Recognition of an MFS transporter permease by an antibody Fv

The site on this bacterial MFS transporter permease posed a mixed chemical problem: a helix bearing both hydrophobic and lysine side chains lay beside loops offering acidic groups and exposed backbone. A binder had to cover the nonpolar surface while satisfying the polar groups around it. All structures and outcomes here were computed, and none was verified by experiment.

Target sequence: MREIVIPKEQAVFRMDRFGFWYNDGGRFEHKKIIDYFNISIRRDEQGYFVEQITEDVREKVYFDYEDTPLFAIDVHIAEHIRVFLNTRKTLRLSPGNLFVQQDNLYMTVGDERIKFSDRAMLKLAACMDHDGESYCFLVDGKRYVLPER

Starting Fv: VH: EVQLQESGPSLVKPSQTLSLTCSVTGDSVRSGEGSWIRKFPGNKLEYMGYILAGTFRVYHPSLKSRISITRDTSKNQYYLQLNSVTTEDTATYYCARNFGVYWGQGTSVTVSS VL: DIVLTQSPATLSVTPGDSVSLSCRASQSIDDALHWYQQKSHESPRLLIKYTTRLLSGIPSRFSGSGSGTDFTLSINSVETEDFGMYFCQQSGEFLPTFGGGTKLEIK

Modelled complex:
Amino acid sequence: MREIVIPKEQAVFRMDRFGFWYNDGGRFEHKKIIDYFNISIRRDEQGYFVEQITEDVREKVYFDYEDTPLFAIDVHIAEHIRVFLNTRKTLRLSPGNLFVQQDNLYMTVGDERIKFSDRAMLKLAACMDHDGESYCFLVDGKRYVLPER
Amino acid sequence: EVQLQESGPSLVKPSQTLSLTCSVTGDSVRSGEGSWIRKFPGNKLEYMGYILAGTFRVYHPSLKSRISITRDTSKNQYYLQLNSVTTEDTATYYCARNFGVYWGQGTSVTVSS
Amino acid sequence: DIVLTQSPATLSVTPGDSVSLSCRASQSIDDALHWYQQKSHESPRLLIKYTTRLLSGIPSRFSGSGSGTDFTLSINSVETEDFGMYFCQQSGEFLPTFGGGTKLEIK
């Protein structure tokens, strides 16, 4: 399998702090293309890239990103809280891995961080509180004080 | 400002390969999509396919076995190859960018023996 | 693939008339419907993208409406330069498809 690499210093597209994709022509608008890019996000020692595999070619296209390219775009609250990423992966929410930065909610997974979208935050609103000093997360009758980083 | 121009043969024999070039000025082919669209006699438009950054490609299912869209960033051009043409491939061929915001003037291609 | 059905096939009007052109999609495409004009011996010209977004330089007498499967291009007070072919195009799937077109002609 032949490999093509477009390194980050030659990046042709970027993701902003809200999770929108851009190229030289502006913001991506084609929903299917946006979904394809999000589903194709991968990571290695060189950083995040979009992976495309065709018949005999693996293409790794590194891109610029302003914050993290990983977003929690939806949540489902049941016996446990499931977090749905822009990459179409699903995770269980871990309250001990949550933190706040500049009024944005994040969850740490290994050495990666996931930023909660405004929509996902709205669905978590009943689980969130602020006691005048710190943000808190409320689940299973427990109160988790969220670090501010 | 952004300008596209198609070039290539106006006459191709059946079973041969049609090769067209889209030359782009005022924009880079490196990151934006490059599309090929054709208009048949009778005013029917067909989106043949497009490329995006890297090697991402979308082709019309009926053409997938015989179409190729490629680019050369050093020449700021992208290309259409259509193999094994028949008289049914007679059409005006357009290149386009920004999903139909910019069009070339079109090039008429006749497939005839 | 998504089939777009345009109606009527031909629309004969007098300059000054207001008209509506229909485009129906075989399945929902949300707002991913675009309108083109093509005059004889010219390239297609994008008028409206995403149902309602008028492109720069397109006269305000053009407007678009609809959602899901039913879409309309409206021309308020047709002018002589408006006669020609009109095509709808969808981007609800990776491969765009065009409608069969409506011919707007002078009566």
């Amino acid at each position: 399998m032949r490999e093509i690499v477009i390194p980050k210093e030659q990046a042709v597209f970027r993701m902003d702090r809200f999770g929108f994709w851009y190229n030289d022509g502006g913001r991506f608008e084609h929903k299917k293309i946006i979904d394809y890019f999000n589903i194709s996000i991968r990571r290695d020692e060189q950083g995040y890239f979009v992976e495309q595999i065709t018949e005999d070619v693996r293409e790794k296209v590194y891109f610029d990103y302003e914050d993290t390219p990983l977003f929690a775009i939806d949540v489902h609250i049941a016996e446990h809280i499931r977090v749905f990423l822009n990459t179409r992966k699903t995770l269980r929410l871990s309250p001990g891995n949550l933190f706040v930065q500049q009024d944005n909610l994040y969850m740490t997974v290994g050495d990666e961080r996931i930023k909660f979208s405004d929509r996902a935050m709205l669905k978590l609103a009943a689980c969130m509180d602020h006691d005048g000093e710190s943000y808190c997360f409320l689940v299973d009758g427990k109160r988790y004080v969220l670090p501010e980083r | 400002e952004v300008q596209l121009q198609e070039s290539g043969p106006s006459l191709v024999k059946p079973s041969q390969t049609l090769s067209l070039t889209c030359s782009v000025t005022g924009d880079s082919v490196r990151s934006g999509e490059g599309s090929w669209i054709r208009k048949f006699p009778g005013n029917k438009l067909e989106y043949m396919g497009y490329i995006l950054a890297g090697t991402f490609r979308v082709y019309h299912p009926s053409l997938k076995s015989r179409i190729s869209i490629t680019r050369d960033t050093s020449k700021n051009q992208y290309y259409l190859q259509l193999n094994s043409v028949t008289t049914e491939d007679t059409a005006t061929y357009y290149c386009a960018r920004n999903f139909g915001v910019y069009w070339g003037q079109g090039t008429s291609v006749t497939v005839s023996s | 693939d998504i089939v777009l059905t345009q109606s009527p096939a031909t629309l004969s009007v007098t300059p000054g008339d207001s008209v509506s052109l229909s485009c129906r999609a075989s399945q929902s495409i949300d707002d991913a419907l675009h309108w083109y004009q093509q005059k004889s011996h010219e390239s297609p010209r994008l008028l409206i993208k995403y149902t309602t977004r008028l492109l720069s330089g397109i006269p305000s007498r053009f407007s678009g409406s609809g959602s899901g499967t039913d879409f309309t291009l409206s021309i308020n007070s047709v002018e002589t330069e408006d006669f020609g072919m009109y095509f709808c195009q969808q981007s609800g799937e990776f491969l765009p498809t065009f409608g069969g077109g409506t011919k707007l002609e002078i009566k």

Binder residues are marked HC (heavy chain) or LC (light chain), and unmarked residues belong to the target. Numbering is sequential along each chain. Each mutant was compared with its parent, the best design up to that point.

The first mutant combined HC L52D with LC P96L. HC Leu52 had rested against Ile33 and Phe37 of the helix, while LC Pro96 had no stable contact. With both introduced, predicted affinity fell sharply, and the starting design was kept. The complex could not be modelled reliably. Burying a carboxylate against hydrocarbon was a plausible cost, though it could not be separated from the loss of the proline.

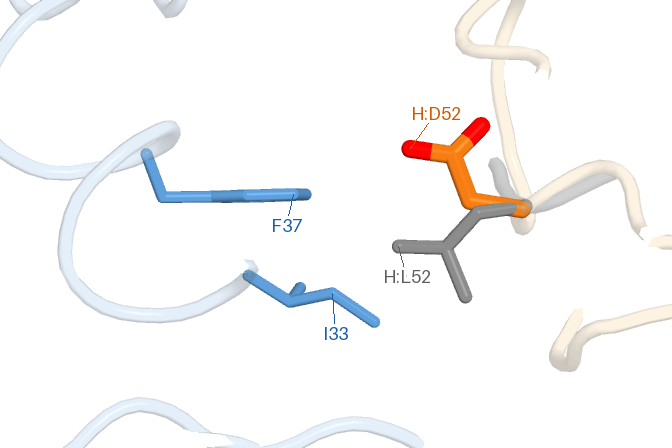
HC L52D is overlaid on the parent's pose near Ile33 and Phe37, with the old side chain gray, the new one orange and target residues blue. These views use one predicted model apiece and draw its polar contacts as dashes; the text follows the consensus of the predictions, so the two can differ.

LC D30Y replaced an aspartate that grazed Lys31. The mutant was predicted to bind far more loosely than the parent and was dropped. No dependable binding mode emerged. The aspartate may have offered a favorable charge near the helix lysines, or the ring may have been too bulky, but so slight a contact explained little.

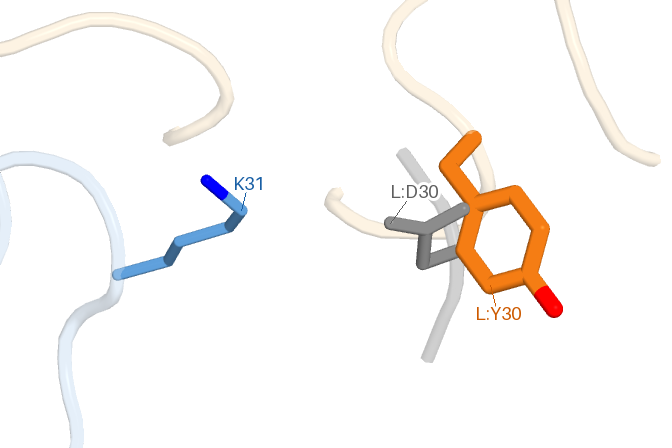
LC D30Y is shown beside Lys31.

HC N98H changed an asparagine in CDR-H3 that had no lasting contact with the target. The computed result was a gain in affinity, and this mutant became the parent. HC His98 lay against Gly25. Glycine leaves its backbone accessible, and the flat imidazole probably covered surface that asparagine could not.

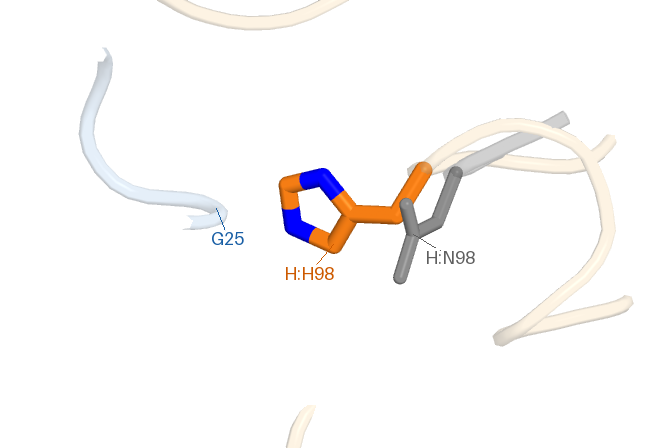
HC N98H is shown beside Gly25.

HC Y50S removed a ring that had leaned on Ile33. The expected effect on affinity was detrimental, and the parent stood. The Fv adopted a different pose, in which HC Ser50 only brushed Leu122. The tyrosine had probably helped to seat the binder on the helix.

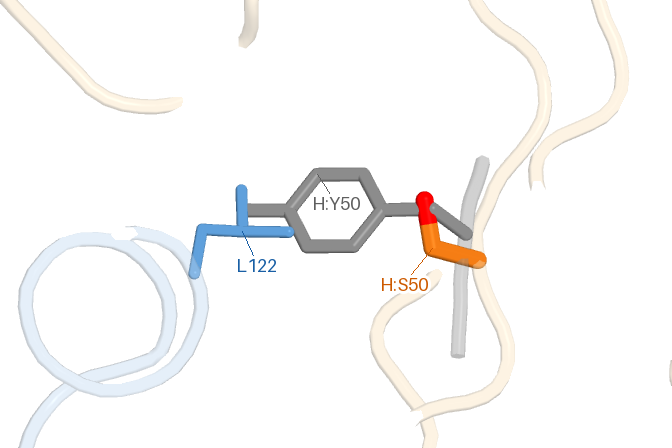
HC Y50S is shown near Leu122, with the parent overlaid on the mutant's pose.

HC L52V shortened the leucine that met Ile33 and Phe37. The mutation greatly weakened predicted binding and was discarded. The Fv could not be placed with confidence. Since valine is also nonpolar, the position seemed to need the reach and shape of leucine, which the earlier aspartate had also lacked.

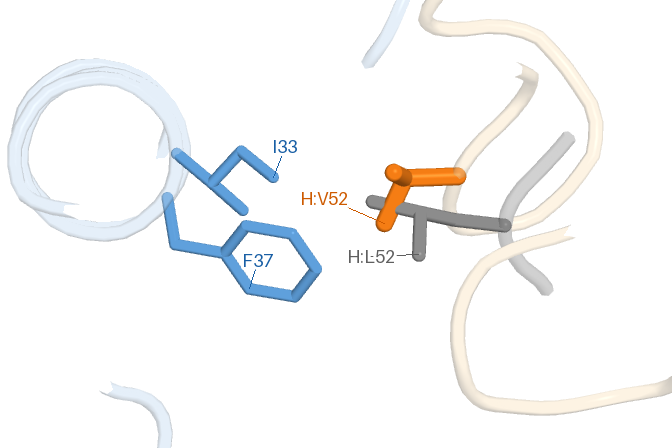
HC L52V is shown with Ile33 and Phe37.

HC G34S and LC L95I together altered two residues without steady target contacts. With the pair in place, modelled affinity rose, and both were carried forward alongside HC N98H. Neither new side chain engaged the target, but HC Leu52 gained a contact with Phe28. A small adjustment of the binding loops may have been responsible, although neither mutation could be credited alone.

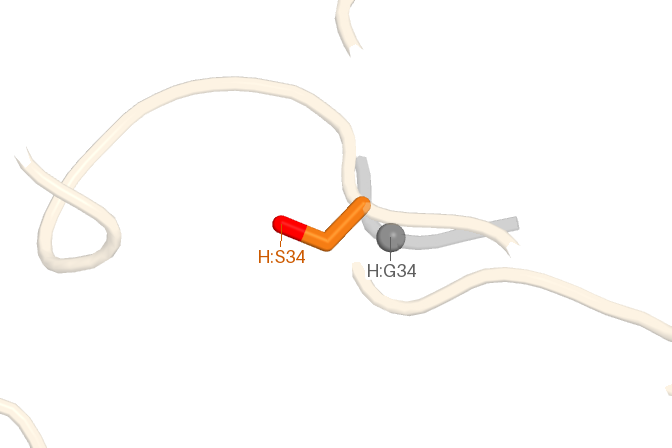
HC G34S is shown with no target residue near enough to draw.

HC G32N added a side chain where glycine had just reached Asn23. Predicted binding was much looser, and the glycine was retained. HC Asn32 packed against Asn23, and HC Ser31 gained a hydrogen bond to Asp24. However, HC Arg30 lost its bond to the backbone of Ala11, and HC Ser31 lost those to the backbones of Val12 and Asp24. The added bulk apparently displaced CDR-H1 from interactions worth more than the new ones.

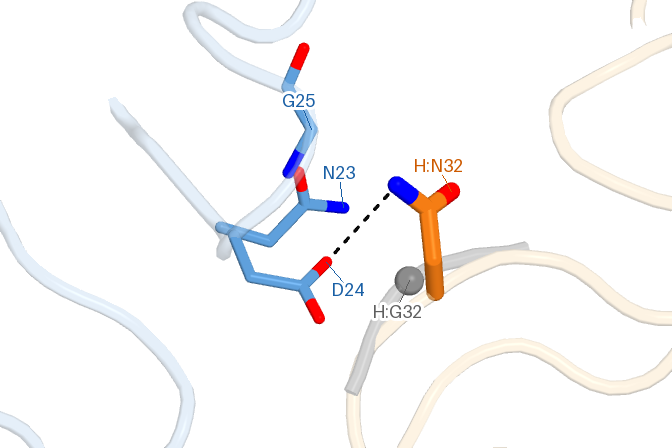
HC G32N is shown with Asn23, Asp24 and Gly25.

LC G92E put a carboxylate on a residue that had lightly touched Lys32. The calculation indicated no real difference in affinity, so the parent was unchanged. LC Glu92 formed a salt bridge with Lys31. Such a pair may only repay the cost of desolvating and ordering two flexible side chains.

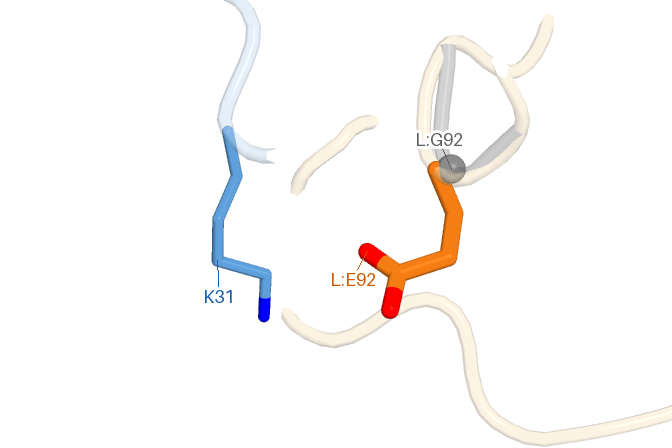
LC G92E is shown beside Lys31.

HC G32Q placed a longer amide at the glycine bordering Asn23. Its predicted effect on affinity was strongly detrimental, and it was set aside. No reliable pose was found. Taken with the asparagine mutant, this suggested that the loop had little room here or required a backbone conformation favored by glycine.

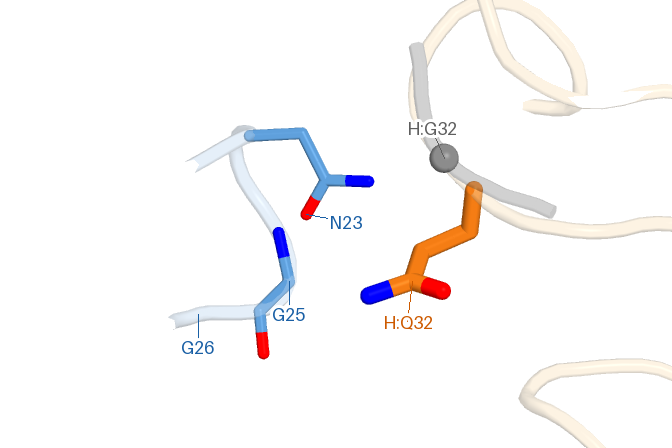
HC G32Q is shown with Asn23, Gly25 and Gly26.

HC Y50M exchanged the ring on Ile33 for a flexible thioether. The change severely weakened computed binding and was not kept. The geometry of the complex was uncertain. Neither small, polar serine nor nonpolar methionine had substituted for tyrosine, which pointed to a need for its rigid ring, and possibly its hydroxyl.

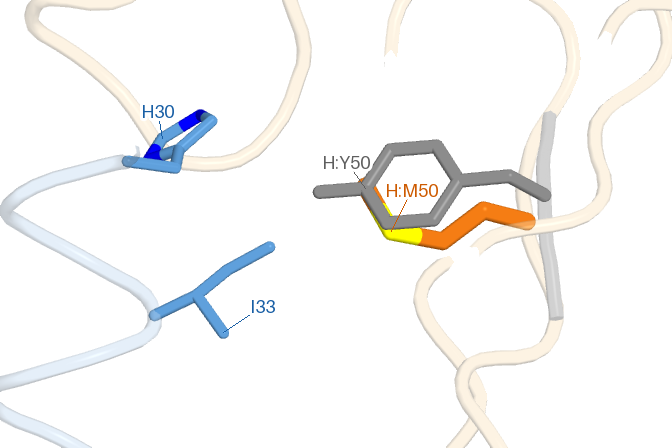
HC Y50M is shown with His30 and Ile33.

HC G54H was paired with LC F94Y. The glycine had skirted Ile6 and Glu59, and the phenylalanine had nestled among Lys32, Ile33 and Tyr36. With these mutations, predicted affinity dropped steeply, and the parent remained. There was no trustworthy structure to inspect. Either crowding in CDR-H2 or a hydroxyl forced against the helix could have been the cause.

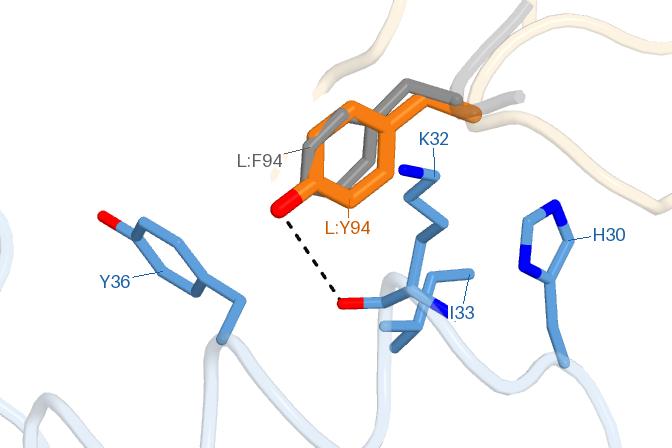
LC F94Y is shown with His30, Lys32, Ile33 and Tyr36.

HC R57I and HC H98Q replaced an arginine with no persistent contact and the histidine on Gly25. The mutant was expected to bind far less tightly and was abandoned. HC Ile57 scarcely reached Gln52, and HC Gln98 only skimmed Gly25. HC Ser31 gained a hydrogen bond to Asp24, but the CDR-H1 bonds to the backbones of Ala11 and Val12 were lost. This was consistent with a ring suiting Gly25 better than either amide, though removal of the arginine may also have mattered.

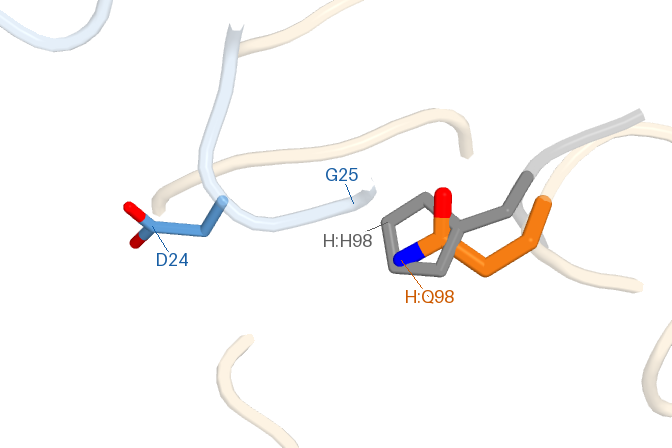
HC H98Q is shown with Asp24 and Gly25.

HC F56W and LC S91R enlarged two side chains. HC Phe56 had lain against Tyr36 and Gln52, with its backbone hydrogen-bonded to the latter, and LC Ser91 had marginal contact with His30. The prediction was a large loss of affinity, and neither mutation was retained. No convincing complex resulted. The indole may have been too large, or the arginine unwelcome near the helix lysines.

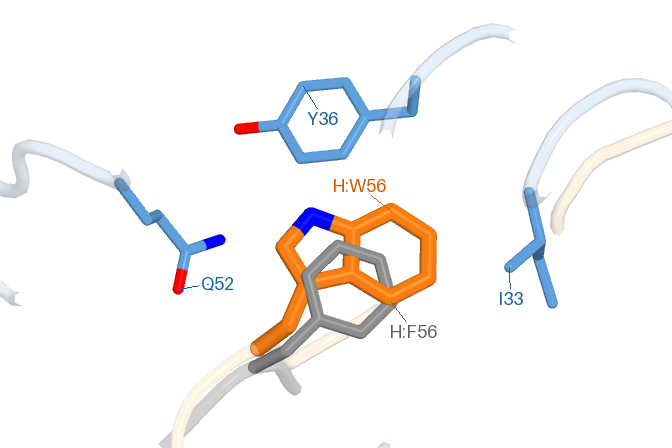
HC F56W is shown with Ile33, Tyr36 and Gln52.

LC F94R substituted a cation for the ring among Lys32, Ile33 and Tyr36. The modelled effect on affinity was severely detrimental, leaving the parent in place. The binding mode was unresolved. Arginine probably sacrificed nonpolar packing while bringing positive charge close to Lys32.

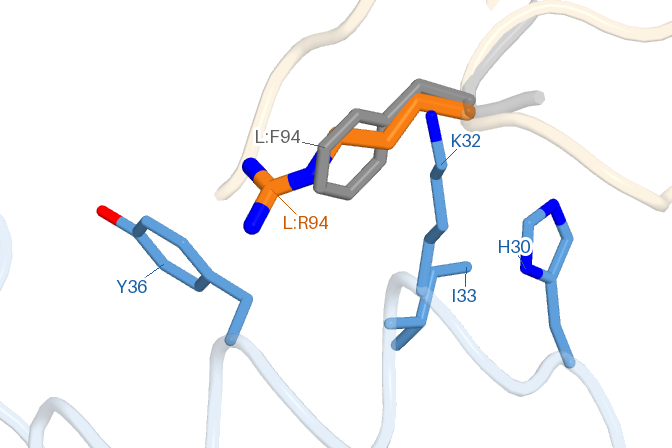
LC F94R is overlaid on the parent's pose near His30, Lys32, Ile33 and Tyr36.

HC S31G removed a side chain that had touched Asp24 and hydrogen-bonded to the backbones of Val12 and Asp24. It weakened predicted binding, and the serine was kept. HC Gly31 made only glancing contact with Asp24, suggesting that the hydroxyl had been a useful link between two target loops.

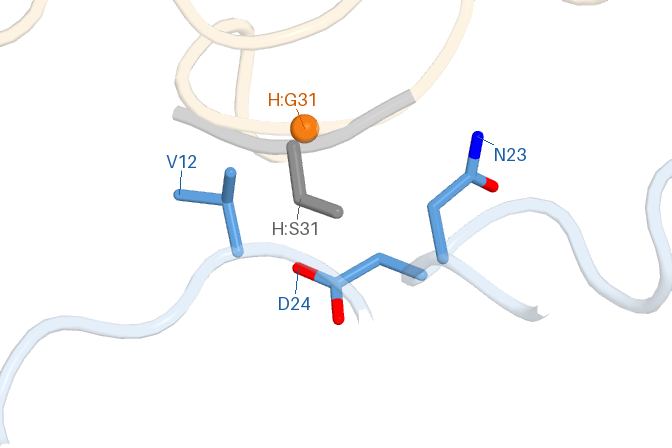
HC S31G is shown with Val12, Asn23 and Asp24.

The best design carried HC G34S, HC N98H and LC L95I. It was predicted to bind far better than the starting Fv, with moderate confidence in the modelled interface.

Final Fv: VH: EVQLQESGPSLVKPSQTLSLTCSVTGDSVRSGESSWIRKFPGNKLEYMGYILAGTFRVYHPSLKSRISITRDTSKNQYYLQLNSVTTEDTATYYCARHFGVYWGQGTSVTVSS VL: DIVLTQSPATLSVTPGDSVSLSCRASQSIDDALHWYQQKSHESPRLLIKYTTRLLSGIPSRFSGSGSGTDFTLSINSVETEDFGMYFCQQSGEFIPTFGGGTKLEIK

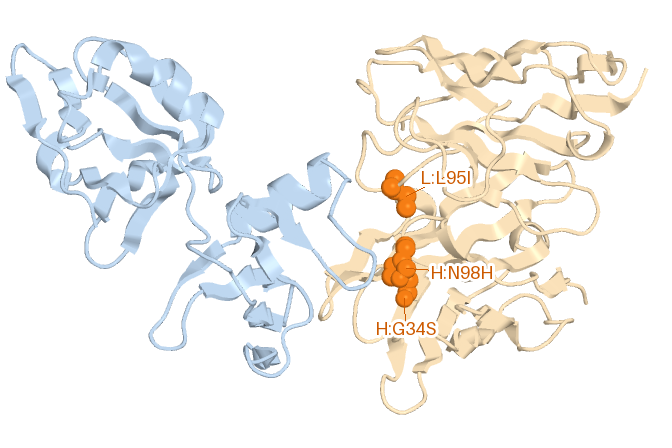
The final complex is shown with the target pale blue, the binder pale orange and the side chains that differ from the start as orange spheres.

The predictions favored closely fitted nonpolar side chains along the helix: HC Tyr50 and HC Phe99 on Ile33, HC Leu52 between Phe37 and the loop residue Phe28, and HC Phe56 and LC Phe94 on Tyr36. Against the loops, they favored a flat ring at HC His98, a small hydrogen-bonding group at HC Ser31 and no side chain at HC Gly32, with HC Arg30 also bonding to target backbone. HC Ser34 and LC Ile95, tested only as a pair, appeared to help indirectly. The salt bridges from LC Lys49 and LC Arg53 to Glu29 persisted, as did the hydrogen bonds of LC Tyr50, LC Glu93 and HC Thr55, but none was probed by mutation. The changes to avoid were shrinking or charging the hydrophobic contacts, crowding CDR-H1 at HC Gly32, and trading LC Asp30 for a bulky ring. An extra salt bridge to Lys31 brought no predicted advantage.